# Tuning a minibinder against a Streptomyces response regulator

The target is a response regulator from Streptomyces, possibly just one domain of it.

Target sequence: MTAPLVPPAVPGGPLRVLICDDNTMLRTALGDVIEAQPDLVLAGSAADAAEAIRLATVERPHVVVLDVRFPGGGPYTAEQILRAVPGARVLAFSAYGDQGPRSEMAAVGVAGYLVKGITNAQLLAEVRALGAQAFRAT

Starting binder: MRSREEREREEVRMYAYAARRLAEGERPDPEDLAFYIRLLRRMRERFRDDPRMARELEELIRLLEARLRRERAAA

Modelled complex:
């Protein structure tokens, strides 16, 4: 099987998305959603903080969708990603019962916060909005 | 103490609830219905050793599949 090589991001190219969640069922399903969008590409997926930080550093995604209760620490992972790749935008993606840590994620520079169980349209709209801001001076 | 499995079970319950609300709602997006069907099938497979949960997920998948068929027929 051959797939076309997706070139490095250029102006007007697809938004590169990294998914970080230790739930393999969800990680796989979200990856499929991203790949179905012609304007998005899955830059990678990670199950723990070390893998997430490594992939973000190498792949330089526009948007990182990050589970708040991620192994190794959601806030820690977000902070390390943003230190390594300041142009990236992190979107926190929280289970329903985890809504309390919004301020902690905001304090480390997370750009958005969504609750798991929302529609894919809502998730994709936020990914696109944050992706439009990635790697821009303000 | 929450293990990986306990966290997975919490997410299954949360997504099952969200999927049911979507299926019972007004004019759900067919692509959202399809996403939940695929996700719940993965969850059913993951928890095949839990017959009660697997049965509940199967019933919900059937509800979503029926709703998706209705939405596609109406499109």

Every structure and every effect on binding described here is a computer prediction, not a measurement.

## Round 1: R13->V

With R13->V, computed binding stays about level. Position 13, in the binder's first helix, makes no lasting contact with the target as arginine or valine, so the change in size and charge seems to matter little. The starting design remains the template, the best so far and the basis for the next substitution.

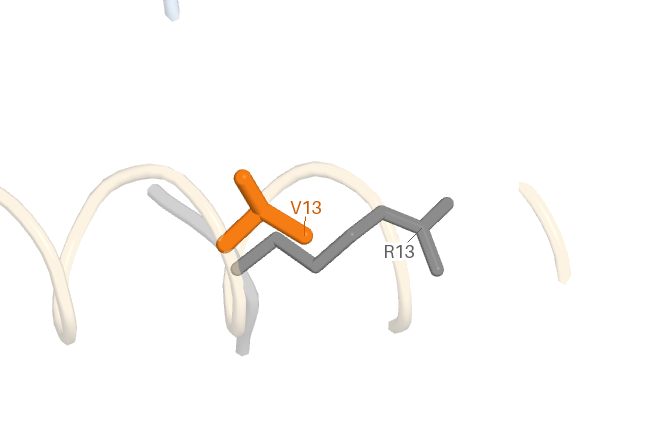
R13->V, with no target residue near enough to draw; the close-ups show old side chains in gray, new ones in orange and target residues in blue. Each close-up shows one of several predicted models, with close polar atoms joined by dashes; only those that persist from model to model count as bonds in the text.

## Round 2: M14->I

M14->I is predicted to strengthen binding greatly. Both side chains lie against the target's loop residues A95 and K116, so no new partner accounts for the gain. Isoleucine is branched and less flexible than methionine, and it may fill this spot more snugly while giving up less freedom on binding. I14 joins the template.

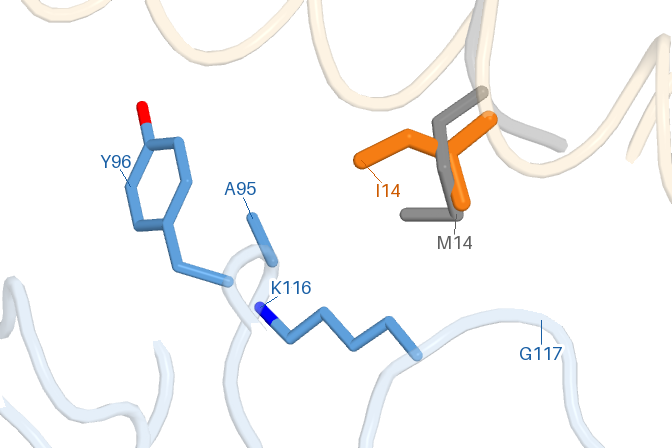
M14->I beside target residues A95, Y96, K116 and G117.

## Round 3: L39->W

Computed binding drops sharply with L39->W. From the binder's second helix, leucine rests on the target's helical M25 and L26, a good hydrophobic match. With tryptophan, the binder cannot be placed reliably on the target, which suggests that the double ring is too large for the space. L39 stays.

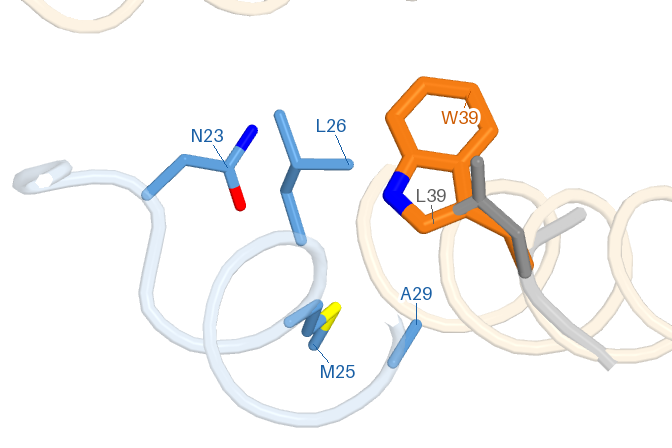
L39->W with target residues N23, M25, L26 and A29.

## Round 4: D32->N

The binder carrying D32->N is expected to be a weaker one. Its aspartate, in the second helix, hydrogen-bonds to the backbone of the target's N120. Asparagine keeps that bond and also leans on the target's T119, so the contacts do not explain the decline. One possibility is that a negative charge suits this spot at the start of a target helix. The template keeps aspartate.

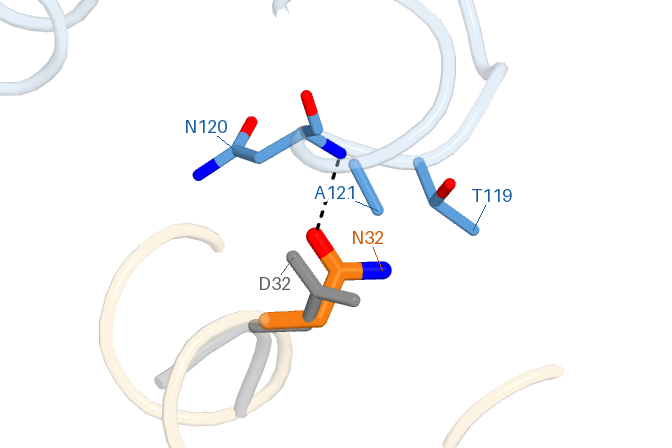
The binder's D32->N near target residues T119, N120 and A121.

## Round 5: E8->R + F35->I

Together, E8->R + F35->I are predicted to weaken binding severely. The binder's F35 spreads across the target's A29, L30, V33 and N120, whereas isoleucine reaches only the target's D32 and V33. At position 8, arginine leaves the target's M25 for a salt bridge with D22 and contact with N23.

The whole binder shifts, and its Y15 and A18 lose their packing on the target's G117. Removing a broad ring from a hydrophobic patch is a plausible cause, but either substitution could contribute. Neither is kept.

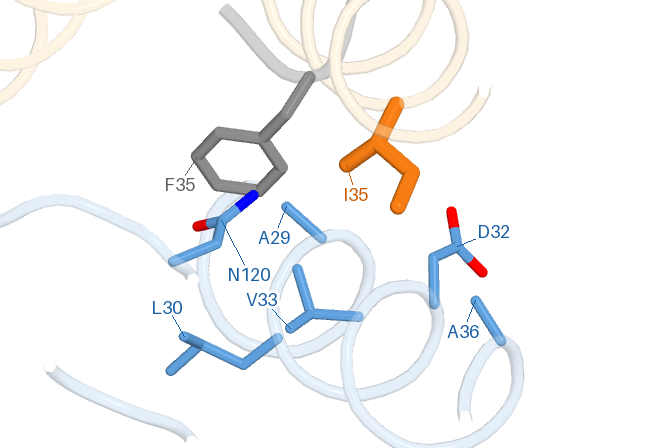
F35->I among target residues A29, L30, D32, V33 and N120.

## Round 6: L22->Q + Y36->F

Computed binding goes up with L22->Q + Y36->F. The binder's Y36, in the second helix, hydrogen-bonds to the target backbone at G117 and I118; phenylalanine lacks the hydroxyl and only grazes G117. In the first helix, L22 has no regular partner, while glutamine brushes the target's T119.

These contacts offer no clear reason for the gain, and the credit cannot be divided, but the tyrosine's hydrogen bonds appear dispensable. Both substitutions enter the template.

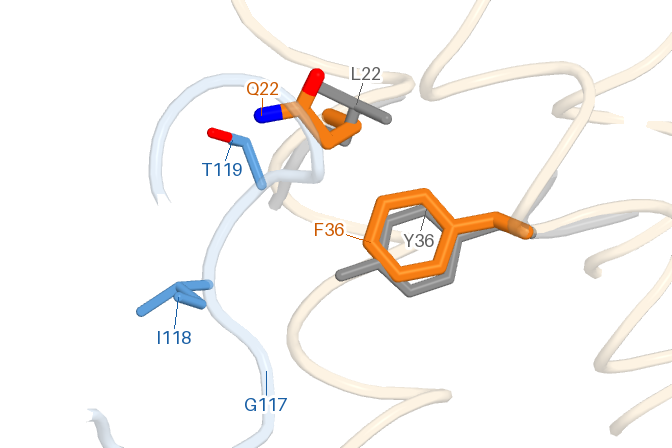
L22->Q + Y36->F alongside target residues G117, I118 and T119.

## Round 7: R7->L + Y15->Q

R7->L + Y15->Q is expected to make a much weaker binder. Both positions are in the first helix. R7 forms a salt bridge with the target's D22, which leucine trades for a glancing contact with R69. Y15 lays its ring against the target's L26, K116 and G117, and the smaller, polar glutamine only skims them.

The binder's E8 also loses the target's M25, and its E10 loses Y96. With charge pairing and aromatic packing removed together, either loss could be responsible. The template is unchanged.

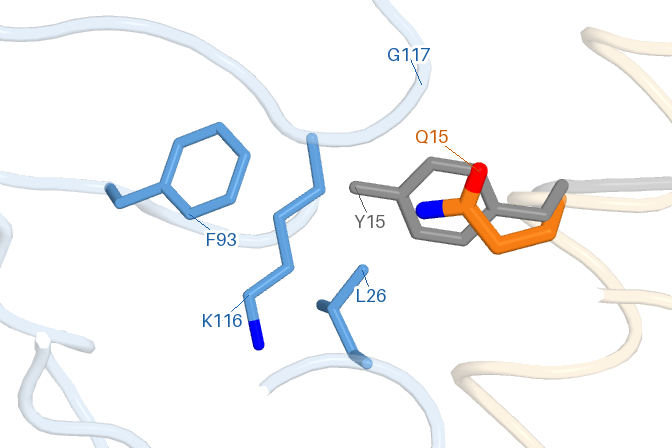
Y15->Q facing target residues L26, F93, K116 and G117.

## Round 8: F35->A + L39->I

Computed binding falls steeply with F35->A + L39->I. Alanine at 35 keeps the target's N120 but gives up A29, L30 and V33. Isoleucine at 39 keeps A29 but misses M25 and L26, which leucine covers.

A new hydrogen bond from the binder's D32 to the target's A121 backbone does not make up the difference. The likely problem is that much of the hydrophobic packing is gone, though each substitution's share is unknown. Both are dropped.

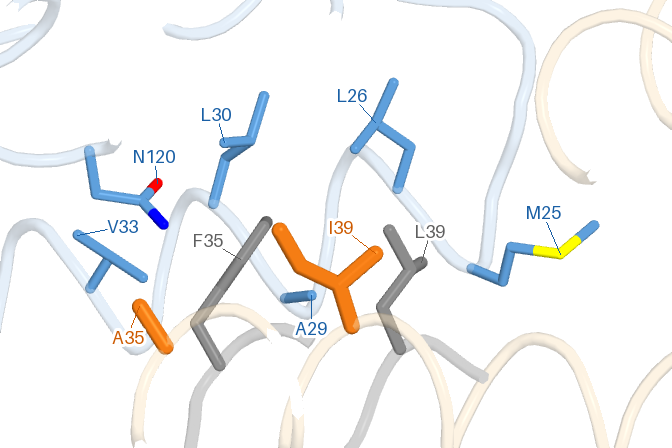
F35->A + L39->I over target residues M25, L26, A29, L30, V33 and N120.

## Round 9: R42->H

R42->H is predicted to weaken binding. The arginine, in the second helix, runs along the target's M25 and T28 and ends in a salt bridge with the target's D32. Histidine retains only M25. The lost contacts need not be the cause, since a rigid, polar ring may simply sit poorly beside methionine. R42 remains for the next round.

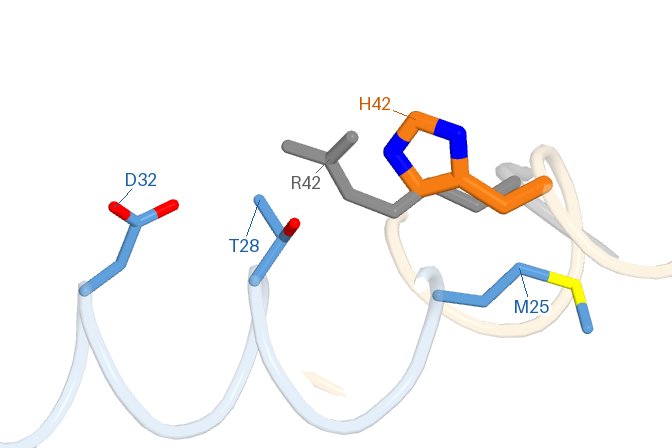
R42->H next to target residues M25, T28 and D32.

## Round 10: A18->N + R42->A

A18->N + R42->A leaves computed binding essentially where it was. In the first helix, asparagine sits against the target's G117 just as alanine does. Alanine at 42, like histidine, contacts only M25, yet this design holds its ground. Unless N18 is compensating, the arginine's salt bridge is worth little, and histidine's trouble more likely lies in its own fit. The template does not change.

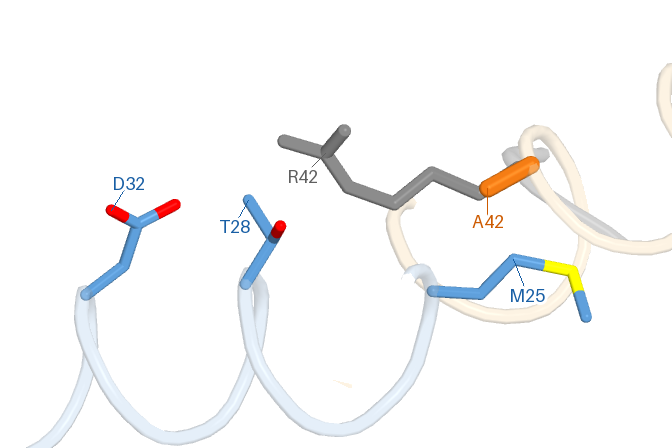
R42->A with target residues M25, T28 and D32.

## Round 11: A18->L + L39->Y

A far weaker binder is expected from A18->L + L39->Y. In the template, A18 meets the target's G117 and L39 covers M25, L26 and A29. With both enlarged, no dependable bound arrangement emerges. The resemblance to round 3 suggests that position 39 has no room for an aromatic ring, although leucine at 18 could also crowd the target's loop. Neither is carried forward.

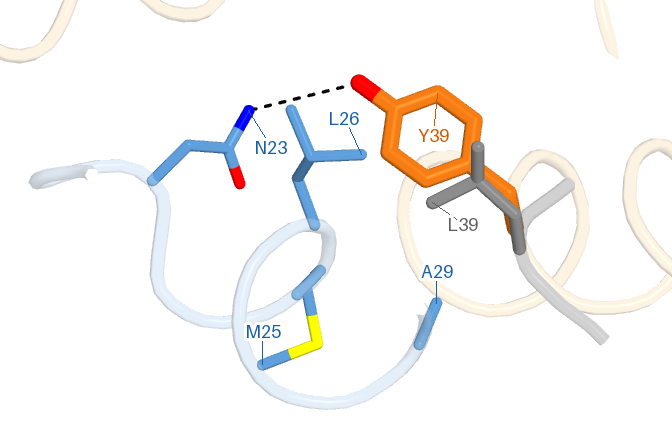
L39->Y near target residues N23, M25, L26 and A29.

## Round 12: E8->Q + E11->T

Computed binding goes down with E8->Q + E11->T. Glutamine at 8 preserves the packing on the target's M25. The larger change is at 11, in the first helix, where glutamate hydrogen-bonds to the target's N23 and forms a salt bridge with K116. The short threonine only just reaches N23.

Threonine does remove a negative charge from near the target's D21 and D67, but that relief may be worth less than the lost bonds. An effect of Q8 cannot be excluded. Both glutamates stay.

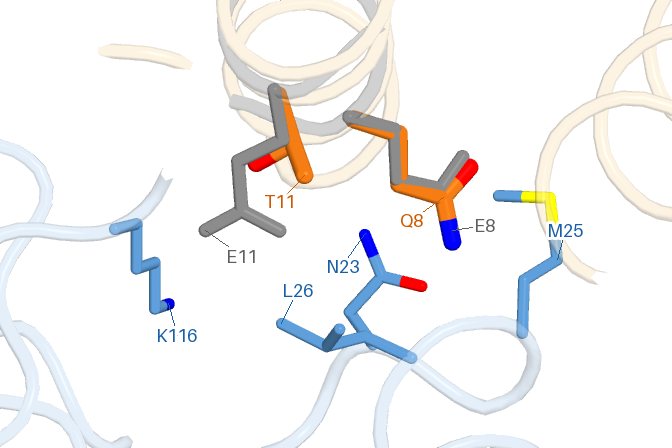
E8->Q + E11->T around target residues N23, M25, L26 and K116.

## Round 13: F36->H + R42->L

The pair F36->H + R42->L is predicted to strengthen binding. Histidine at 36 gives up phenylalanine's light touch on the target's G117. Leucine at 42 keeps the packing on M25 and T28, now with a fully nonpolar side chain.

The salt bridge from position 42 is gone, but the binder's R38 takes over the pairing with the target's D32 and also settles against A29. The binder's own D32 gains another hydrogen bond to N120. This division of labor may explain the gain, though neither substitution is tested alone. Both go into the template.

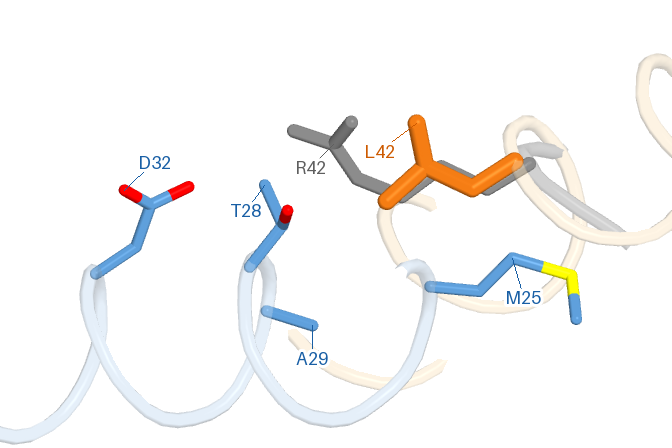
R42->L beside target residues M25, T28, A29 and D32.

## Round 14: M43->F + L63->Y

With M43->F + L63->Y, computed binding plunges. M43, in the second helix, lies against the target's M25, while L63, in the third, has no persistent target contact. The variant has no reliable placement on the target. Added bulk could disturb the interface at 43 or the binder's own fold at 63, and this round cannot tell which. Both are discarded.

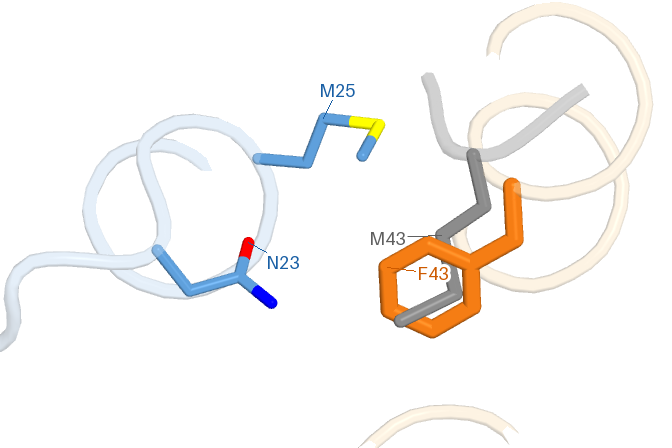
M43->F by target residues N23 and M25.

## Round 15: E31->D + F47->I

E31->D + F47->I is expected to give a much weaker binder. Position 31 grazes the target's N120 with either acid. F47 lightly touches M25 and isoleucine does not, and the binder's R38 slips off A29.

Such small changes do not account for so large a drop. Aspartate and isoleucine might alter the shape or packing of the second helix, where both sit, but that is speculation. The template stands.

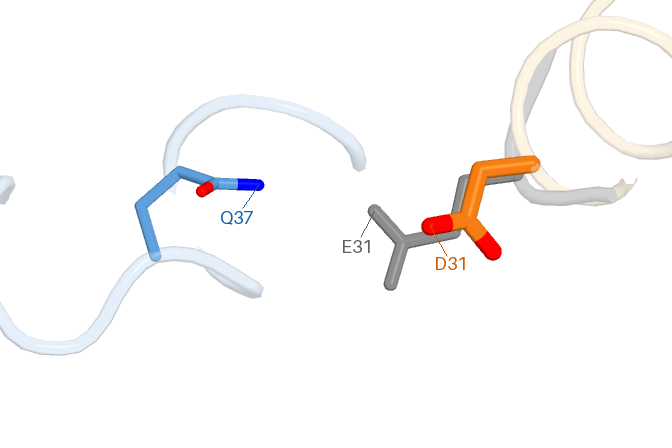
E31->D with target residue Q37.

## Round 16: L63->Y

On its own, L63->Y is predicted to weaken binding drastically. The leucine makes no regular contact with the target, yet tyrosine again leaves the binder without a trustworthy bound position. The effect is probably indirect, with the larger ring upsetting the packing between the binder's helices. This substitution could explain round 14 by itself, so the effect of M43->F remains unknown. L63 is retained.

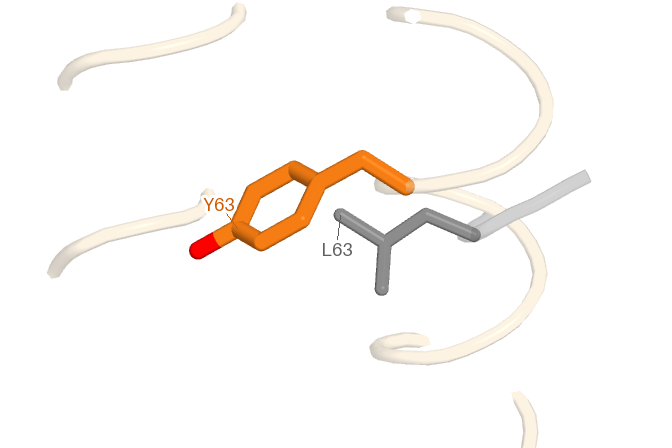
L63->Y, with no target residue close enough to be shown.

## What this target wants

The best design comes from round 13 and carries M14->I + L22->Q + Y36->H + R42->L. It is expected to be a much stronger binder than the starting design, and its interface is predicted with confidence.

Final binder: MRSREEREREEVRIYAYAARRQAEGERPDPEDLAFHIRLLRLMRERFRDDPRMARELEELIRLLEARLRRERAAA

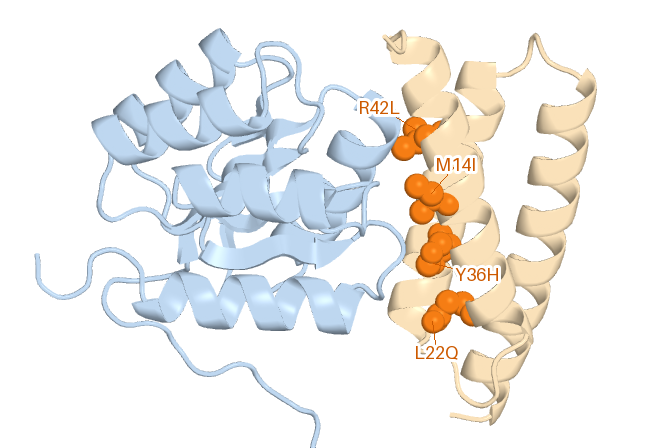
The final complex, with the target in pale blue, the binder in pale orange and side chains that differ from the start as orange spheres.

The predictions favor hydrophobic side chains of the right size along the binder's second helix: phenylalanine at 35 over the target's A29, L30 and V33, and leucine at 39 over M25, L26 and A29. The best design adds L42 against M25 and T28, with R38 pairing with the target's D32. They also favor aspartate over asparagine at binder position 32, beside the target's N120, while position 36 does not appear to need a hydrogen bond.

On the first helix, the clearest preference is isoleucine at 14, against the target's A95 and K116. Paired substitutions also support keeping the aromatic Y15 on the target's L26, K116 and G117, the positive R7 at D22, and the long, acidic E11 at N23 and K116.

The predictions argue against aromatic rings at 39, histidine at 42 and tyrosine at 63. Shrinking F35 and changing E31 and F47 together also look risky. As position 63 suggests, a residue need not touch the target to matter to computed binding.